# Interface substitutions in a minibinder against ribosomal protein uL10

A phenylalanine projects from a target helix at the centre of this site, amid a nonpolar surface edged by charged residues. The target is large ribosomal subunit protein uL10 from the Patescibacteria group, and the binder is a 70-residue design with two helices. All structures and binding effects described here, however plausible, are computed rather than measured.

Target sequence: MAITRKKKEEVVAKVRGIAKDAATIVFANFKGLTVAEATEMRKALRTENIGYAVVKKSLIRRGLEEAKFEGTAPELEGEIALVWGKDELGPARALAVFVKKFGEHLAFAGGVFGGKFVGKEEIASIAAIPGLDTLRAQFVQLINSPLQRFAVVLSERAKQSAQG

Starting binder: SDEAREIIEELLDELADDLYDALDDFMEDVRAEYVSTFGGNGAPFADEIEEALREDLDEIHEDFWDAVFN

Modelled complex:
């Protein structure tokens, strides 16, 4: 279905706004994503204040042109969704949940990270690195042994003081 | 007593040293992974992680001090 020139101009303007305001933009391929799957994903992304829009690759190119991101734009084929947000790591992490869940119907196609175009492998790596909450849990687990040993030493000293 | 308090203070200092050393060791690995993954942006991301974890340790240390003496 062809869209009007006015509608195309509105889409390009939206992409320009995204390029100006977003910390990270992720490009995703989707292929045969069901209405139920898309609805589930959009709801989750909306809850985390992450944008989602399906845009033709020619309009993406036009919209991103003025931002002059470094590097070479990834080759975009098929149906493309933009996933973006103000959190640098949020868009990639949030989409990764659904890339894993929806299998062949959804894949990373690249993105813009740190003002630079990145490929699909780079976006997938960014999505997989543990964040603060995960690292906090890992660290707390690591320090549990010293804390337990300290408690034992205090108990032994209290026992010695009580016995005189 | 002053003697018992001094011993407990030394034990708390030893615990604090162990915890902050553990943080430094943990962050060495995290920084390597972040720099490998993010390039030049990895260091400031790791700095934010370390700052948050150091604040957590500061709180744990204060809580232990309060629990022992209050």
């Amino acid at each position: 279905m062809a869209i009007t020139r006015k509608k195309k101009e509105e889409v390009v303007a939206k992409v320009r706004g995204i390029a100006k305001d977003a910390a990270t933009i992720v490009f995703a391929n989707f292929k045969g994503l069901t209405v139920a799957e898309a609805t589930e994903m959009r709801k989750a992304l909306r809850t985390e204040n992450i944008g989602y829009a399906v845009v033709k690759k020619s309009l993406i190119r036009r919209g991103l042109e003025e931002a002059k991101f470094e590097g070479t734009a990834p080759e975009l084929e098929g149906e493309i969704a933009l996933v973006w947000g103000k959190d640098e790591l949020g868009p990639a992490r949030a989409l990764a949940v659904f890339v894993k869940k929806f299998g062949e119907h959804l894949a990373f196609a690249g993105g813009v990270f740190g003002g630079k175009f990145v490929g699909k492998e780079e976006i997938a790596s960014i999505a997989a690195i543990p964040g603060l909450d995960t690292l906090r849990a890992q660290f707390v687990q690591l320090i549990n042994s010293p804390l337990q040993r300290f408690a034992v030493v205090l108990s032994e000293r209290a026992k010695q003081s009580a016995q005189g | 007593s002053d003697e018992a308090r001094e011993i407990i203070e030394e034990l708390l200092d030893e615990l604090a040293d162990d915890l902050y050393d553990a943080l430094d060791d943990f962050m060495e690995d995290v920084r390597a992974e972040y720099v490998s993954t993010f390039g030049g942006n990895g260091a400031p991301f790791a700095d934010e992680i370390e700052e948050a974890l150091r604040e957590d340790l500061d709180e744990i240390h204060e809580d232990f001090w309060d629990a022992v003496f209050n």

Each variant is made from, and compared with, the working design, meaning the best so far. Substitutions always refer to the binder.

## L19->A/T37->V

Relative to the starting design, L19->A/T37->V is predicted to bind worse. On helix 1, L19 originally rests against target I143 and L147, and T37 against target I126 and I129. Alanine may leave a gap, while valine removes a hydroxyl, but the variant cannot be placed reliably and neither effect is isolated.

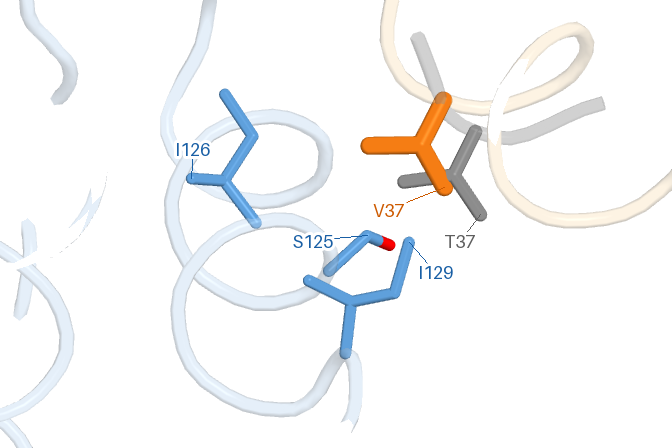
T37->V beside target S125, I126 and I129, with the old side chain gray, the new one orange and target residues blue. Only one of the repeated predictions is pictured each time, with dashes for its possible hydrogen bonds; the discussion ignores those that don't recur across predictions.

## L12->M/L53->R/F64->Y

Introduced into this binder, L12->M/L53->R/F64->Y is a large setback for predicted binding. Beforehand, binder L12 and F64 share target F150, and L53 on helix 2 meets target R136 and F139. Arginine at 53 would bring like charges together beside a nonpolar patch, although no dependable model of the complex confirms this.

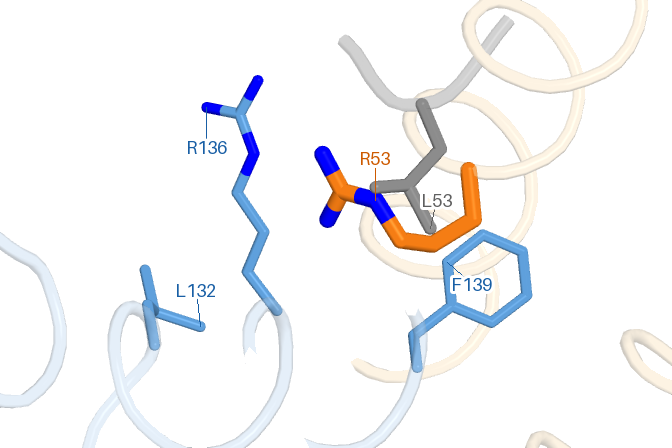
L53->R with target L132, R136 and F139.

## L12->I/L15->V

Applied to this binder, L12->I/L15->V is predicted to be detrimental to binding. Both helix 1 leucines touch target F150, and L15 also covers target P146 and L147. The new contacts are uncertain, but beta-branched replacements suit a helix less well and may fit this surface poorly.

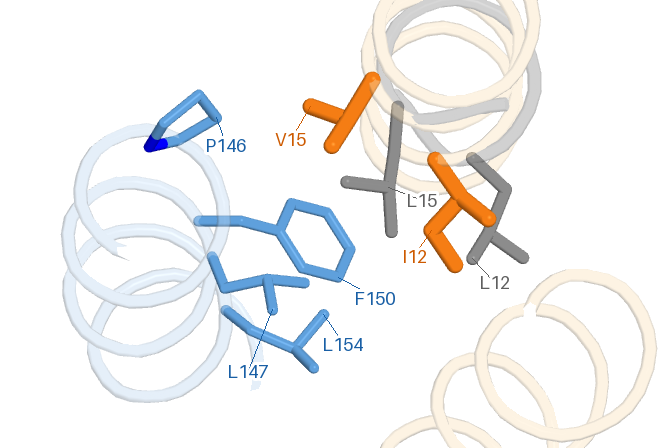
L12->I/L15->V with target P146, L147, F150 and L154.

## I7->M/F26->W

Here I7->M/F26->W lowers predicted binding, so the starting binder remains the working design. Its I7 lies against target R157, and its F26 nestles among target L135, Q138, F139 and L142. Tryptophan may be too bulky for that space, though the variant's placement is unresolved and methionine could contribute.

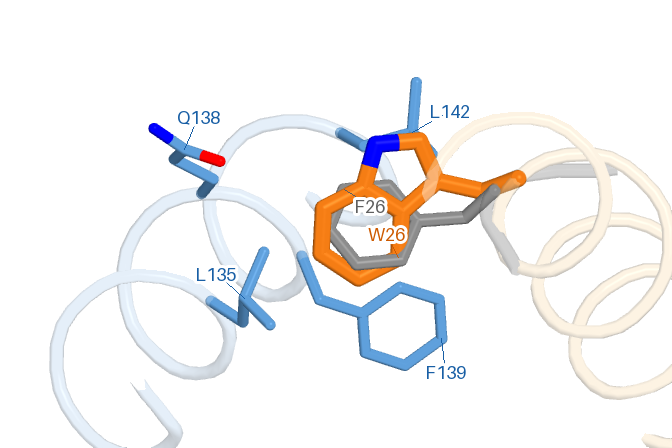
F26->W with target L135, Q138, F139 and L142.

## A22->R/E33->D

A22->R/E33->D is likely an improvement in computed binding, and both substitutions enter the working design. A22 on helix 1 only grazes the target, whereas R22 lies along target I143 and P146 and hydrogen-bonds to the backbone of L142, despite the nearby positive charge of target R149. The shorter D33 largely withdraws from target I129. Elsewhere, binder V68 reaches target F150 and binder L11 leaves target V153. Arginine's reach is a plausible cause, but it is not tested alone.

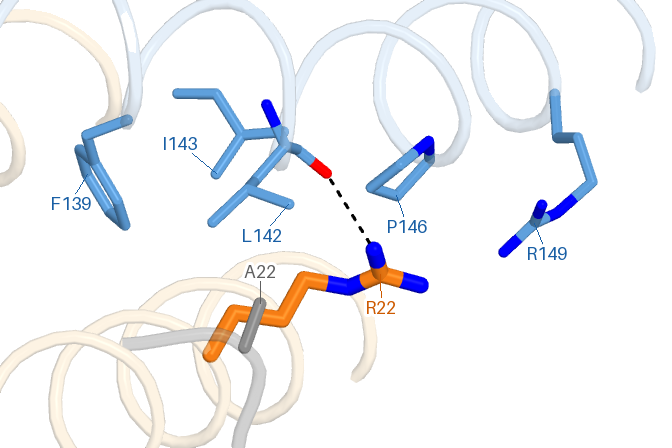
A22->R with target F139, L142, I143, P146 and R149.

## L15->V/L23->E

Predicted affinity is compromised by L15->V/L23->E. V15 keeps target F150 but gives up P146 and L147, and binder R22 slips off target I143. E23 on helix 1 still meets target F139, now setting a charged residue against the ring. Both variants containing V15 fare worse, which suggests that leucine's length matters, though neither isolates it.

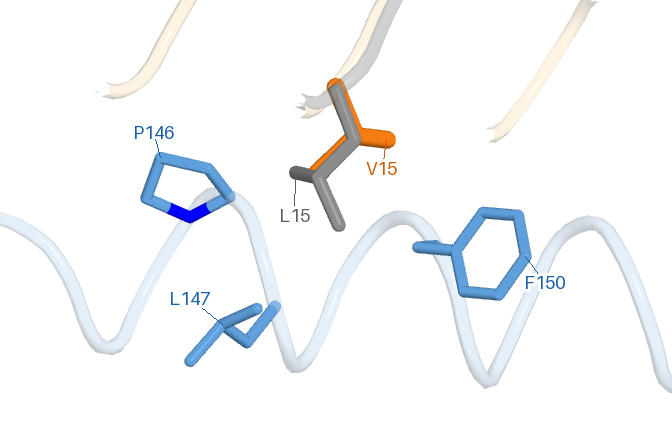
L15->V with target P146, L147 and F150.

## N41->R

Relative to the working design, N41->R is predicted to bind better and is carried forward. N41, early in helix 2, merely brushes target F113 and G114. Arginine settles against F113 and forms a salt bridge with target E88. Its long aliphatic stem and positive tip appear to suit these adjoining aromatic and acidic residues.

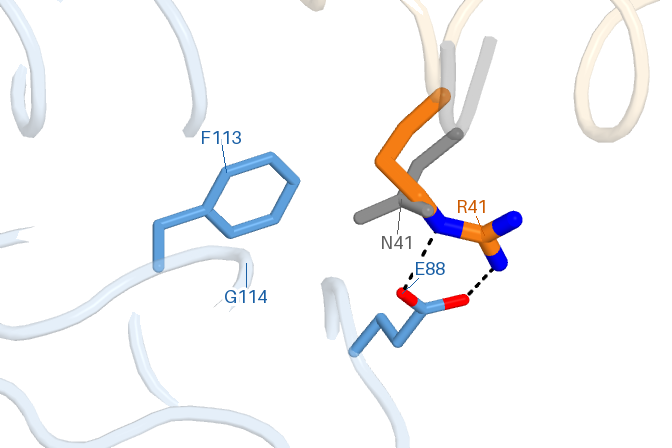
N41->R with target E88, F113 and G114.

## L23->F/F45->E

Introduced into this binder, L23->F/F45->E is a setback for predicted binding. F23 retains the contact with target F139. On helix 2, F45 covers target E88, L89 and F113, whereas E45 loses that packing and probably repels E88. Nearby contacts also lapse: binder Y34, F38 and R41 part from target L135, I126 and F113, respectively.

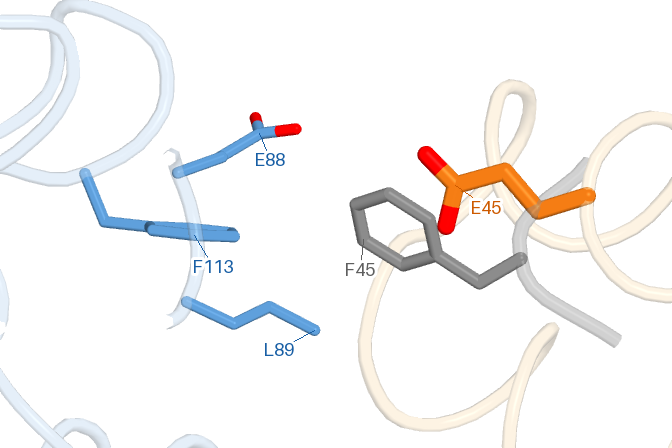
F45->E with target E88, L89 and F113.

## D33->L/Y34->F/R41->E

Applied to this binder, D33->L/Y34->F/R41->E is expected to be detrimental to binding. L33 only skims target P130. Lacking the tyrosine hydroxyl, F34 cannot hydrogen-bond to the P130 backbone, and it keeps target I129 but loses L135. Charge reversal at 41 removes the salt bridge to target E88 and leaves no stable contact. Either lost polar interaction could account for the decline.

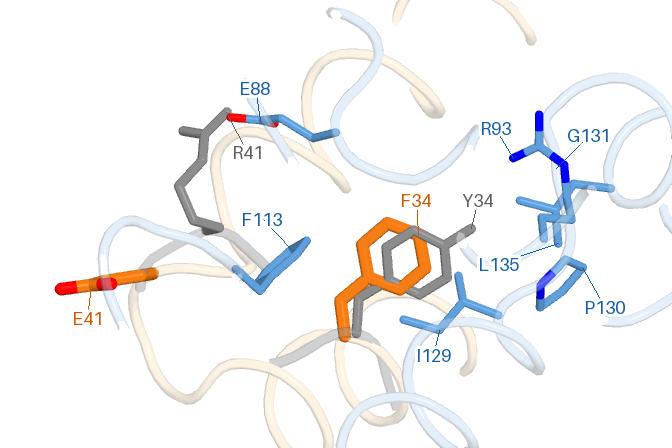
Y34->F/R41->E with target residues including E88, F113, I129, P130 and L135.

## L53->W

Here L53->W sharply lowers predicted binding. Leucine fits against target R136 and F139, while the tryptophan variant yields no trustworthy bound arrangement. Together with the earlier variant containing R53, this suggests that the position has little room for a larger side chain, whether charged or aromatic.

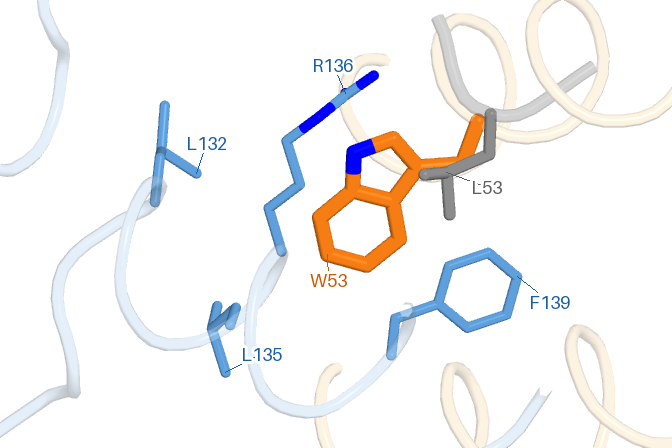
L53->W with target L132, L135, R136 and F139.

## F38->Y/L57->F

F38->Y/L57->F is likely a major setback for computed binding. F38, at the end of helix 1, sits among target L89, F113, I126 and I129, and L57 on helix 2 abuts target F139. A buried hydroxyl at 38 or crowding at 57 could be responsible, but the new geometry is too uncertain to tell.

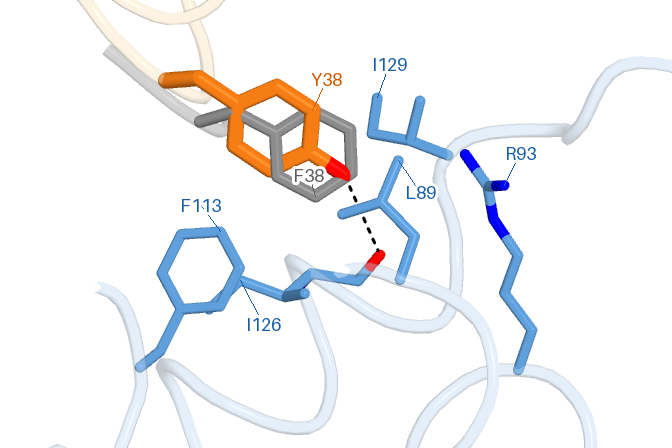
F38->Y with target L89, R93, F113, I126 and I129.

## L12->G/D18->L/F64->H

Predicted affinity is compromised by L12->G/D18->L/F64->H. G12 scarcely reaches target F150, and H64 on helix 2 loses the phenylalanine's hold on target L147 and F150. L18 gains packing against target P146, but binder L15 and R22 lose target L147 and I143, respectively. Thinner nonpolar cover, perhaps with glycine loosening helix 1, seems to outweigh the gain.

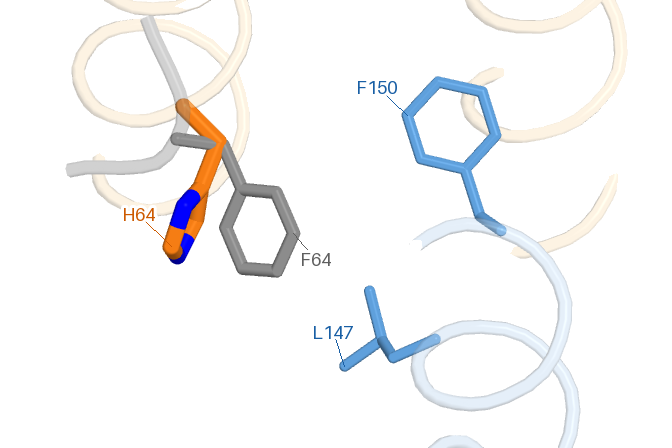
F64->H with target L147 and F150.

## D33->E/F38->L/F45->L

Relative to the working design, D33->E/F38->L/F45->L is predicted to bind far better, and all three substitutions are kept. Restoring E33 recovers packing against target I129. L38 touches the same target residues as phenylalanine, while L45 keeps target E88 but relinquishes L89 and F113. These contacts do not explain so large a gain. The smaller leucines may seat more comfortably, but no single substitution can be credited.

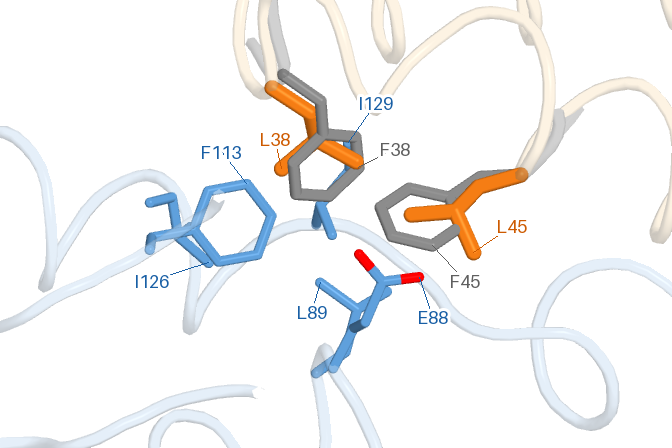
F38->L/F45->L with target E88, L89, F113, I126 and I129.

## L12->M

Introduced into this binder, L12->M is roughly neutral for predicted binding, and the working design retains leucine. Methionine likewise leans on target F150, while binder I7 gains target R157 and binder R22 loses target I143. This tolerance hints that the earlier decline with L12->M/L53->R/F64->Y arises from position 53 or 64, although the backgrounds differ.

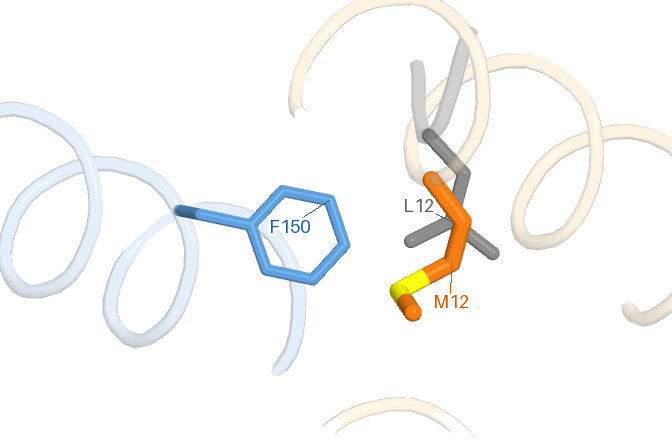
L12->M with target F150.

## F26->Y/L38->I/I60->Y

Applied to this binder, F26->Y/L38->I/I60->Y is predicted to be strongly detrimental. Y26 preserves the ring's packing and adds hydrogen bonds to target Q138 and the L135 backbone. Y60 on helix 2 presses on target I143, which isoleucine hardly reaches. However, I38 loses target L89, and binder R22, E33 and T37 lose target I143, I129 and I126, respectively. These mixed changes leave the cause unclear; the new hydrogen bonds may not repay hydroxyl burial and shifted packing.

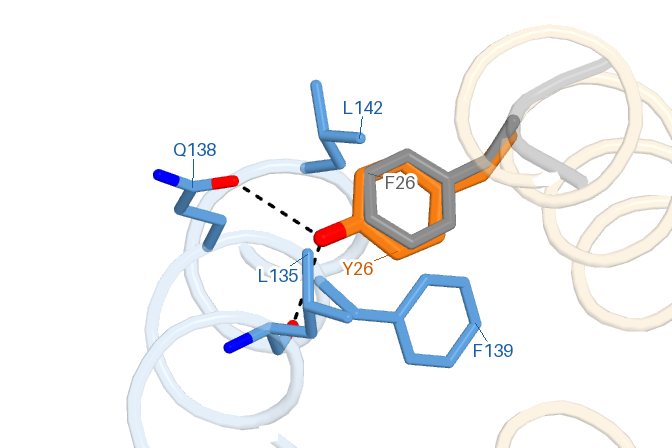
F26->Y with target L135, Q138, F139 and L142.

## L11->I/V30->L/R41->V

Here L11->I/V30->L/R41->V greatly lowers predicted binding. On helix 1, I11 keeps target F150 and adds V153, and L30 stays on target L135. V41 still touches target F113 but cannot pair with E88. Binder Y34 also loses target L135 and its hydrogen bond to P130, possibly displaced by the larger L30. As with D33->L/Y34->F/R41->E, both polar links vanish together, so their contributions cannot be separated.

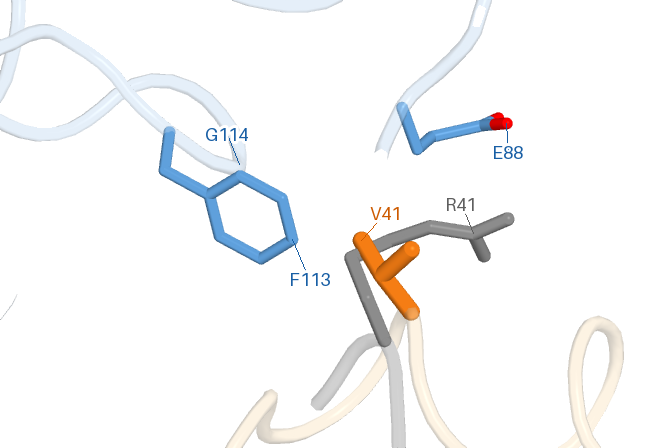
R41->V with target E88, F113 and G114.

## A22->R/F38->L/N41->R/F45->L

The best design overall comes from the D33->E/F38->L/F45->L variant and is predicted to bind far better than the start, with a confidently modelled interface. Because position 33 returns to glutamate, its net substitutions are A22->R/F38->L/N41->R/F45->L.

Final binder: SDEAREIIEELLDELADDLYDRLDDFMEDVRAEYVSTLGGRGAPLADEIEEALREDLDEIHEDFWDAVFN

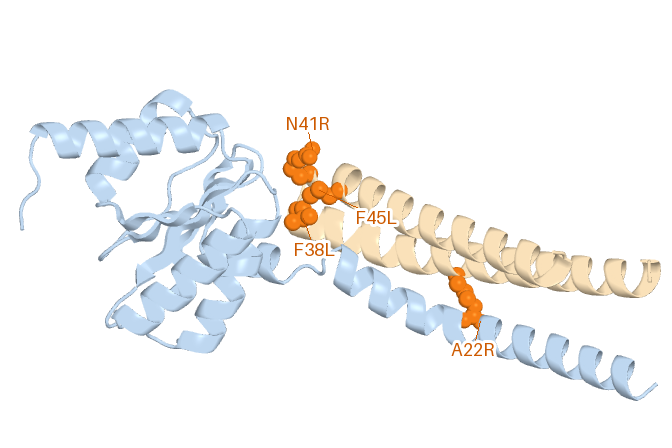
The final complex, with the target pale blue, the binder pale orange and side chains that differ from the start as orange spheres.

The predictions favor a continuous, closely fitted nonpolar binder face. L12, L15 and F64 cover the region around target F150, with methionine tolerated at 12, and L19 meets target I143. Binder L23, F26 and L57 surround target F139, with L53 alongside. Leucines at 38 and 45, introduced together with E33, suit the end of the site spanning target E88, F113 and I129.

At the margins, the predictions favor long polar side chains with specific partners: binder R41 for target E88, and binder R22 and Y34 for the target backbone at L142 and P130. They argue most directly against extra bulk at 53. Combined substitutions also suggest avoiding shortened side chains at 12, 15 and 19, acidic residues at 41 and 45, and larger or hydroxyl-bearing rings at 26 and 38.